Designing an antibody Fv against a carrier domain-containing protein

The surface this antibody covers is a patch of helices and an adjoining loop, where glutamates lie among hydrophobic and uncharged polar side chains. It belongs to the target, a carrier domain-containing protein from Pseudomonadota, and the sequence shown may be just one domain. All structures and binding outcomes here are computed predictions, and none comes from an assay.

Target sequence: MNENVVRNANTVNVHTVGETILIVSEVLQLSDRTRQAMTAETCLLGAVPEFDSMAVVSIITALEEQYGFIVDDDEVEASTFETVGSLADFVNKKLS

Starting Fv: VH: QVQLKESGPGLVAPSQSLSITCTVSGFSLRRLSVNWVRQPPGKGLEWLGMIGPRGKTYYNSALKSRLSISKDNSKSQVFLKMNSLHTDDTARYYCARIRRRLMDYWGQGTTLTVSS VL: DIQMTQSPASLSASVGETVTITCRASGNILDLLAWYQQKQGKSPQLLVYYASELADGVPSRFSGSGSGTQYSLKINSLQPEDFGSYYCQHRYSFIRTFGGGTKLEIK

In silico complex, binder last:
Amino acid sequence: MNENVVRNANTVNVHTVGETILIVSEVLQLSDRTRQAMTAETCLLGAVPEFDSMAVVSIITALEEQYGFIVDDDEVEASTFETVGSLADFVNKKLS
Amino acid sequence: QVQLKESGPGLVAPSQSLSITCTVSGFSLRRLSVNWVRQPPGKGLEWLGMIGPRGKTYYNSALKSRLSISKDNSKSQVFLKMNSLHTDDTARYYCARIRRRLMDYWGQGTTLTVSS
Amino acid sequence: DIQMTQSPASLSASVGETVTITCRASGNILDLLAWYQQKQGKSPQLLVYYASELADGVPSRFSGSGSGTQYSLKINSLQPEDFGSYYCQHRYSFIRTFGGGTKLEIK
Repeated sequence: MNENVVRNANTVNVHTVGETILIVSEVLQLSDRTRQAMTAETCLLGAVPEFDSMAVVSIITALEEQYGFIVDDDEVEASTFETVGSLADFVNKKLS
Repeated sequence: QVQLKESGPGLVAPSQSLSITCTVSGFSLRRLSVNWVRQPPGKGLEWLGMIGPRGKTYYNSALKSRLSISKDNSKSQVFLKMNSLHTDDTARYYCARIRRRLMDYWGQGTTLTVSS
Repeated sequence: DIQMTQSPASLSASVGETVTITCRASGNILDLLAWYQQKQGKSPQLLVYYASELADGVPSRFSGSGSGTQYSLKINSLQPEDFGSYYCQHRYSFIRTFGGGTKLEIK
């Protein structure tokens, strides 16, 4: 019924999680140790000291530049930056 | 539909400067990023840099001191400028669109020869 | 600063043969690898992304595979239009790096 769709969605999400970790780490200049410890469950906004409101703008700008899409103001909520996973889900939505 | 076309001077003397224009159609420079890539005769592809929808640029670190990428959104044009040309800069120069972090559409390229 | 080593540099094959081109990264690139085809005198065109996903319009005789640091492009039943050059590119950084290329020539 939905096995192929779920499997394909999980595969795309895995690639996007890795790309999101890379982008966040490069924008915030995080250490290799911090980068290696990140997972989809890693909290971002309100948990990582470097991840403030300026970081949100910088991350959005990097996503636009690297993926080639535009993020409108009404597309982003505080929950978007809650975790690596929620940010990766947002990217997947923009790419679909 | 989606098209990119490069135009440039063709022949330039060493030590002078180059300006190549990429004219795009079928998409907006306000939404999508454009790369520059070059290919010396008989050799491989070398990424030069990119410009994003909001105008931020990224460059190949080996060439960064000599490169400048800019654009005019209203004219649908992206500009590559390169200073202090060497004969080693002889190559075919391409612009390519980025979508989903991939270079999905490329121009036909324009040849630059750097020679006395 | 992940290096890409592409092999072979050149390859001769006949129409109908199956060939494999490889790309090795100096570090794990998490399947963030693309393959481009460049026919003689033409601009490059995207074939494969995410190591194994075919771009729109690419024939199914092309397939990409691999993970971590080892990746391959396989072309089954070569056609006359498949001869040309092939490049891998990693996308594991803001700076993009192409492999050295493989020239596929008719035997």

Residues are numbered sequentially along each chain, not by an antibody numbering scheme. Each design makes one or more replacements in the baseline, the best design so far, and is compared with it.

1. Heavy-chain R101Q with light-chain Y50R: good idea or bad idea for binding? R101 forms a salt bridge with target E19 and lies against target Q66 and Y67, while Y50 touches target H15 and hydrogen-bonds to the same E19. Bad idea; predicted binding drops sharply. The complex cannot be modelled reliably. Disturbing both partners of target E19 may be the cause, though the replacements cannot be judged separately.

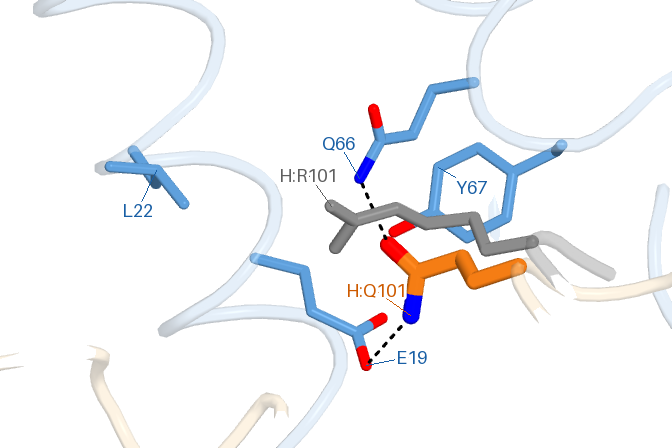
Heavy-chain R101Q near target E19, L22, Q66 and Y67, with the old side chain gray, the new one orange and target residues blue. The close-ups each come from a single predicted structure, whose polar contacts are dashed; the text goes by what most predictions agree on, which may be fewer bonds.

2. Is heavy-chain I98N favourable or unfavourable for binding? This CDR-H3 isoleucine only grazes target Q66, Y67 and G68. Unfavourable, according to the prediction. No dependable pose emerges. A hydrophobic side chain here may support the loop in a way that polar asparagine cannot.

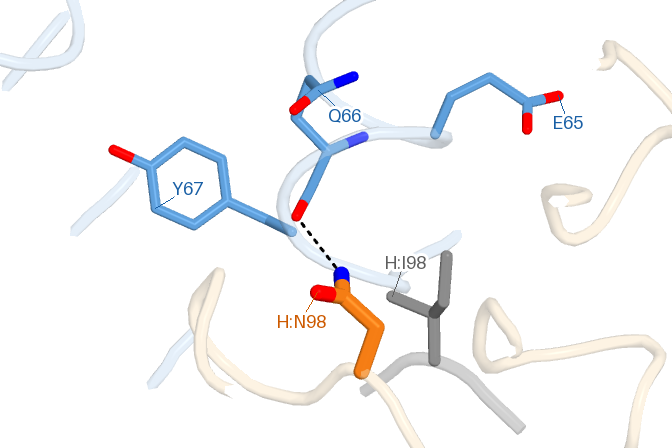
Heavy-chain I98N near target E65, Q66 and Y67.

3. Is heavy-chain G52K an improvement over the baseline? The glycine, in CDR-H2, makes slight contact with target E65. No, it is predicted to be a long step backward. The binder's placement becomes uncertain. Lysine beside a glutamate looks attractive by charge, but there may be no room for a long side chain where glycine sits.

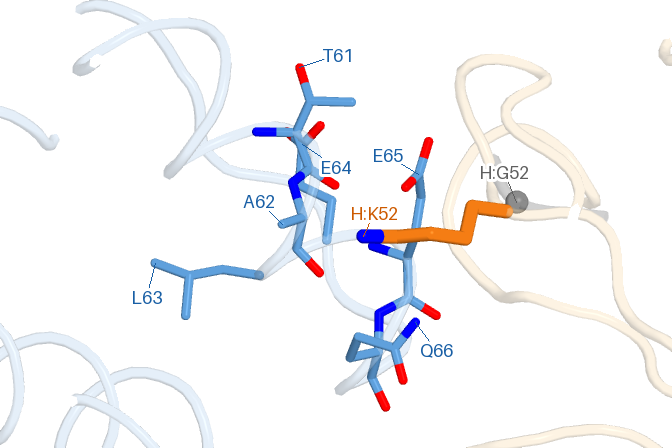
Heavy-chain G52K laid onto the baseline pose, with target T61, A62, L63, E64, E65 and Q66.

4. Is light-chain Y92L a good idea or a bad one? This CDR-L3 tyrosine rests against target L22. A bad one; computed binding falls steeply. There is no trustworthy structure to inspect. Although leucine is hydrophobic, it may lack the reach or flat surface that the ring supplies.

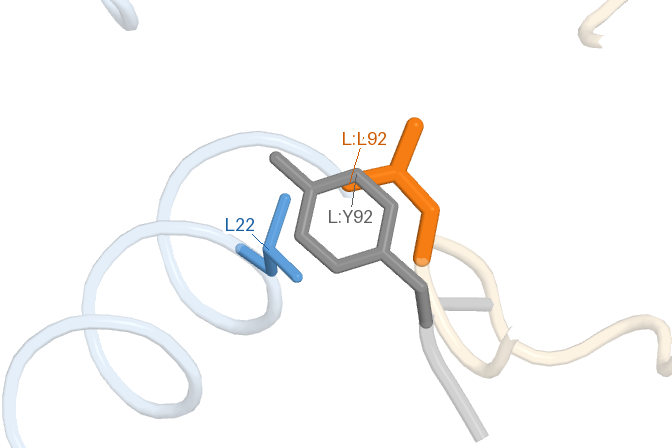
Light-chain Y92L beside target L22.

5. Are heavy-chain R30K and light-chain D31I together favourable or unfavourable? R30 in CDR-H1 brushes target I70, and D31 in CDR-L1 brushes target H15. Strongly unfavourable in the prediction. No clear binding arrangement is found, and such faint original contacts do not explain so large a loss.

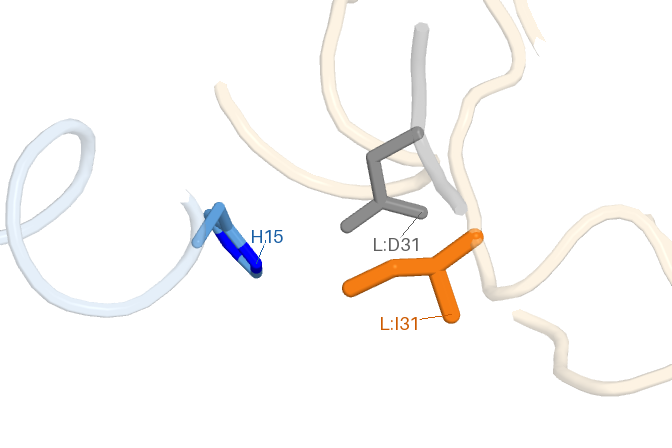
Light-chain D31I beside target H15.

6. Does heavy-chain R99F improve on the baseline? This CDR-H3 arginine hardly reaches target Y67. Yes, predicted binding improves, and R99F is carried forward. Phenylalanine itself only skims target Y67 and G68. Elsewhere, heavy-chain R54 gains a hydrogen bond to the backbone of target V71, heavy-chain R101 gains a backbone-to-backbone bond with target Y67, and light-chain F94 meets target V27. The benefit may therefore be indirect, with the ring helping the loop to settle.

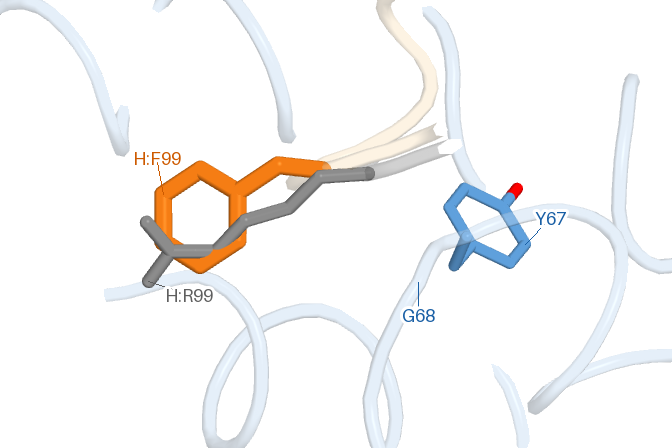
Heavy-chain R99F near target Y67 and G68.

7. Heavy-chain K56R: good idea or bad idea? The lysine, in CDR-H2, lies against target E65. Neither, really; predicted binding holds about steady, and the baseline keeps lysine. Arginine retains the contact and adds a salt bridge to target E65, but heavy-chain R54 loses its hydrogen bond to target V71. The gain and loss may offset each other.

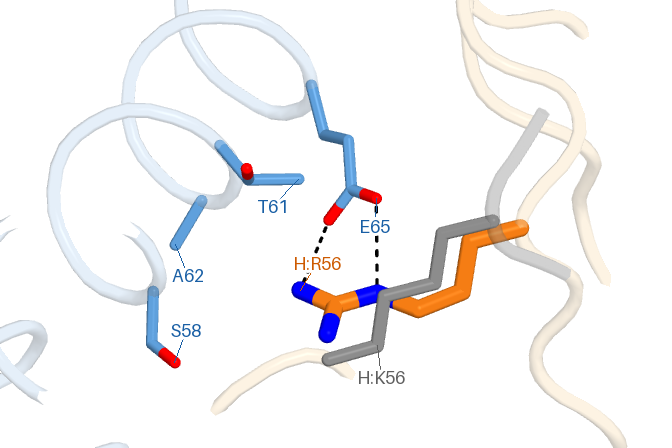
Heavy-chain K56R near target S58, T61, A62 and E65.

8. Is heavy-chain R31I with light-chain S93F favourable or unfavourable? R31 in CDR-H1 leans on target I70, and S93 in CDR-L3 hydrogen-bonds to target E26. Unfavourable, by a wide computed margin. The new contacts cannot be read reliably. Phenylalanine adds bulk and removes the hydroxyl that suits a glutamate, while isoleucine lacks arginine's reach and charge, so either could be responsible.

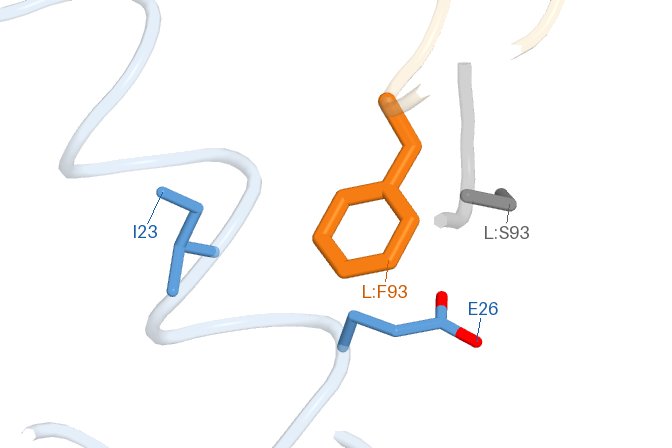
Light-chain S93F near target I23 and E26.

9. Is light-chain L32H an improvement over the baseline? This CDR-L1 leucine sits against target E19. Yes, it is a predicted improvement, and L32H joins the baseline. Histidine touches both target E19 and L22. Heavy-chain I98 now packs against target Q66, and heavy-chain R101 recovers the packing and salt bridge with target E19 seen at the start. Heavy-chain M50, P53 and R54 lose contacts with target E65, I70 and V71, respectively. A polar ring plausibly suits this border between acidic and hydrophobic residues better than leucine does.

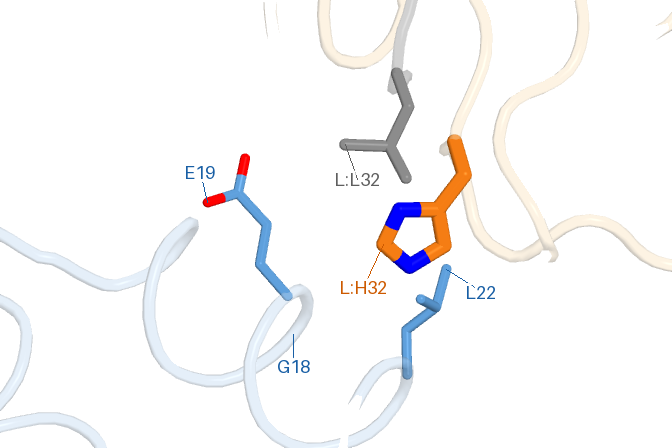
Light-chain L32H near target G18, E19 and L22.

10. Is heavy-chain D104E a good idea or a bad one? This CDR-H3 aspartate has no consistent contact with the target. A bad one; modelled binding drops a long way. No convincing pose remains, and target contacts offer no explanation. The charge is unchanged, so the extra length may disturb the loop's own structure.

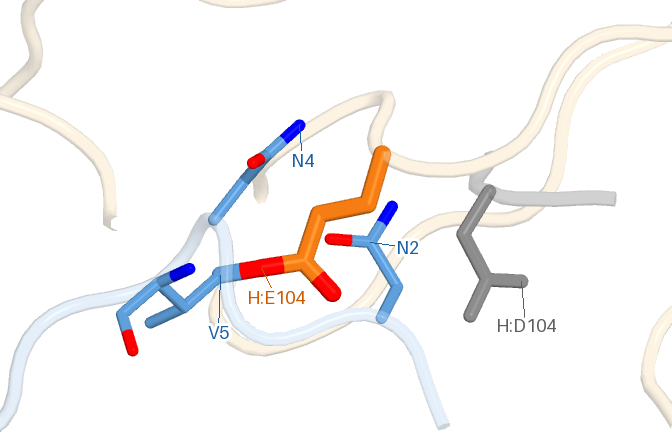
Heavy-chain D104E with target N2, N4 and V5.

11. Is heavy-chain Y58T with light-chain Y50M favourable or unfavourable? Y58 in CDR-H2 packs against target E65 and hydrogen-bonds to it, while Y50 in CDR-L2 covers target H15 and E19. Very unfavourable, as computed. Methionine keeps both contacts, but threonine makes no lasting one. The pose shifts, heavy-chain I98 and R101 lose their packing against target Q66, and light-chain L30 leaves target Q36. Threonine is probably too short to stand in for tyrosine, although methionine may share the blame.

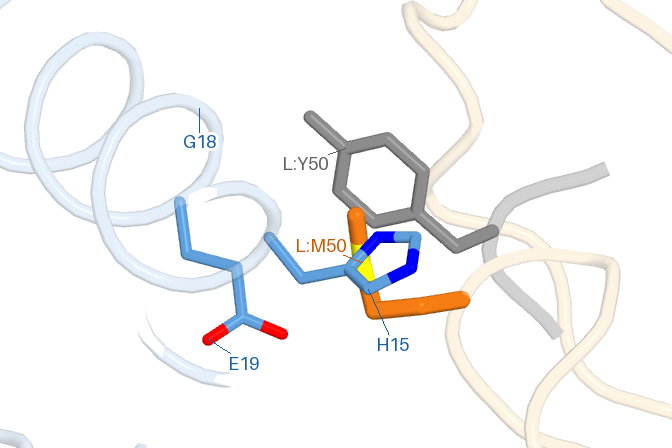
Light-chain Y50M near target H15, G18 and E19.

12. Do light-chain E53K and F94V together improve on the baseline? E53 in CDR-L2 touches and hydrogen-bonds to target H15, and F94 in CDR-L3 nestles among target L22, I23, E26, V27, A62 and Q66. No, predicted binding is far weaker. The complex has no well-defined pose. Valine probably cannot fill the ring's space, and lysine cannot accept a hydrogen bond as glutamate can; either change could matter.

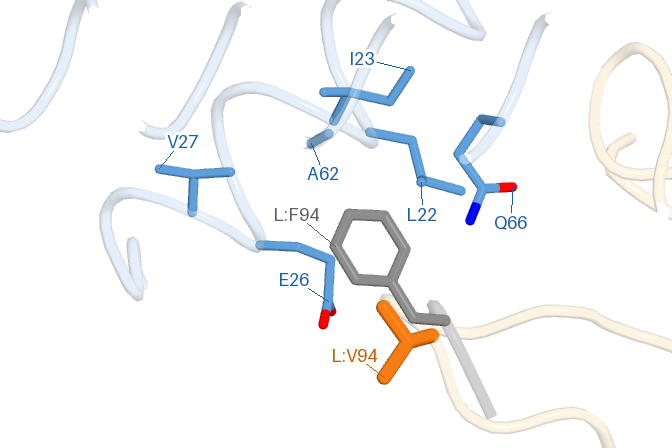
Light-chain F94V laid onto the baseline pose, with target L22, I23, E26, V27, A62 and Q66.

13. Heavy-chain I98R with light-chain Y50K: good idea or bad idea? I98 rests on target Q66, and Y50 on target H15 and E19. Bad idea; expected affinity falls sharply. The binder cannot be placed with any certainty. Even on an acidic surface, flexible positive side chains may be poor substitutes for close packing. That reading fits heavy-chain I98N too, though this pair does not isolate either position.

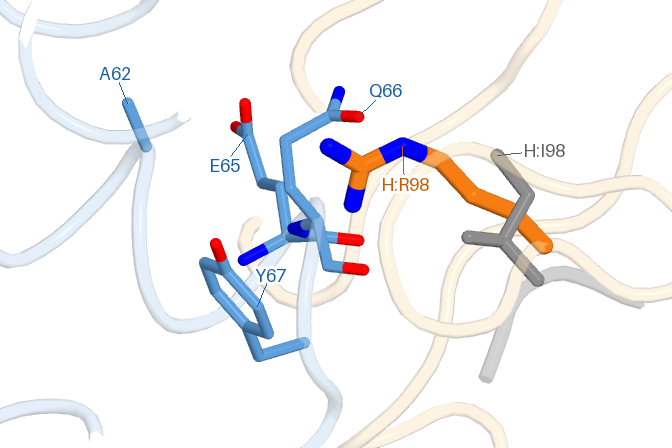
Heavy-chain I98R laid onto the baseline pose, with target A62, E65, Q66 and Y67.

14. Is heavy-chain P53Y favourable or unfavourable? This CDR-H2 proline presses against target E65. The prediction is strongly unfavourable. No reliable complex results. Proline may hold the turn in shape, whereas tyrosine would loosen the backbone and could crowd the target helix.

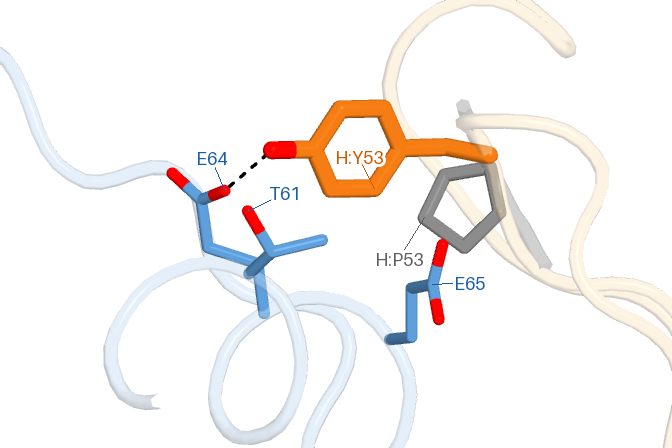
Heavy-chain P53Y near target T61, E64 and E65.

15. Is the design with heavy-chain L32F and K56R an improvement over the baseline? L32 in CDR-H1 lies on target G68, and K56 now only grazes target E65. Yes, predicted binding improves, and both replacements are kept. Phenylalanine stays on target G68, and arginine forms a salt bridge with target E65. Heavy-chain R31 gains packing against target G68, as does heavy-chain P53 against target E64. A flat ring may fit well over the backbone that glycine leaves exposed. K56R alone is neutral in design 7, which points toward L32F or the combination, but the baseline has changed since then.

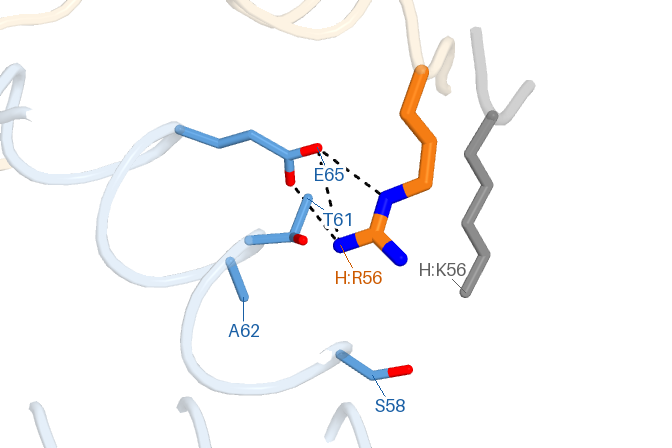
Heavy-chain K56R with target S58, T61, A62 and E65.

16. Is heavy-chain D104E with light-chain D31Y a good idea or a bad one? D104 now lightly touches target N2 and V5, while D31 has no persistent target contact. A bad one; predicted binding is much weaker. The pose is too uncertain for contacts to explain the loss. D104E is damaging alone in design 10 and may be enough here, leaving the effect of D31Y unknown.

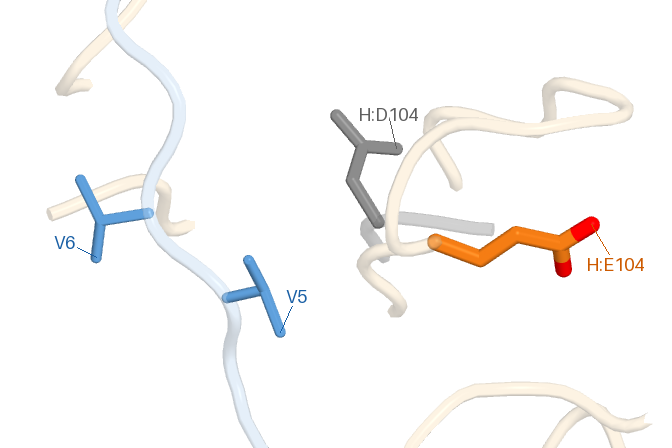
Heavy-chain D104E with target V5 and V6.

The best design overall is design 15, which carries heavy-chain L32F, K56R and R99F together with light-chain L32H. It is predicted to bind far better than the starting Fv, and its interface is modelled with confidence.

Final Fv: VH: QVQLKESGPGLVAPSQSLSITCTVSGFSLRRFSVNWVRQPPGKGLEWLGMIGPRGRTYYNSALKSRLSISKDNSKSQVFLKMNSLHTDDTARYYCARIFRRLMDYWGQGTTLTVSS VL: DIQMTQSPASLSASVGETVTITCRASGNILDHLAWYQQKQGKSPQLLVYYASELADGVPSRFSGSGSGTQYSLKINSLQPEDFGSYYCQHRYSFIRTFGGGTKLEIK

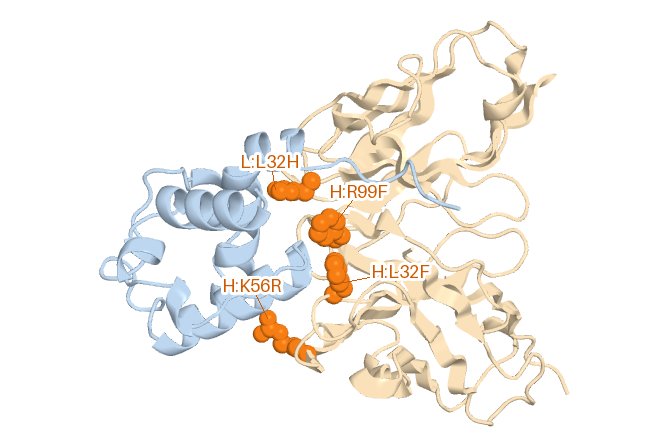
The whole final complex, with the target pale blue, the binder pale orange and side chains that differ from the start shown as orange spheres.

What does this target want from a binder? The predictions favour well-placed partners for its glutamates. Heavy-chain arginines R54, R56 and R101 form salt bridges with target E64, E65 and E19, respectively, and heavy-chain Y58 adds a hydrogen bond to target E65. Heavy-chain R31, S33, R100 and R101 hydrogen-bond to the target backbone from E65 to G68, while light-chain E53 and R96 bond to target H15 and Q66.

Around those polar contacts, the predictions favour rings and hydrophobic packing. Light-chain F94 occupies the patch around target I23, V27 and A62, light-chain H32 spans target E19 and L22, and light-chain Y50 and Y92 meet target H15 and R35. Heavy-chain F32 covers target G68, and heavy-chain I98 rests on target Q66. Phenylalanine is preferred to arginine at heavy-chain position 99 despite little direct contact.

The predictions argue against bulky replacements for heavy-chain G52 and P53, polar ones for heavy-chain I98, and even a small lengthening of heavy-chain D104. Every design that removes an interface aromatic ring is predicted to bind much worse, although only light-chain Y92L tests this alone. Adding positive charge merely because the surface is acidic is not favoured either: the side chain also appears to need the right size and reach for its site.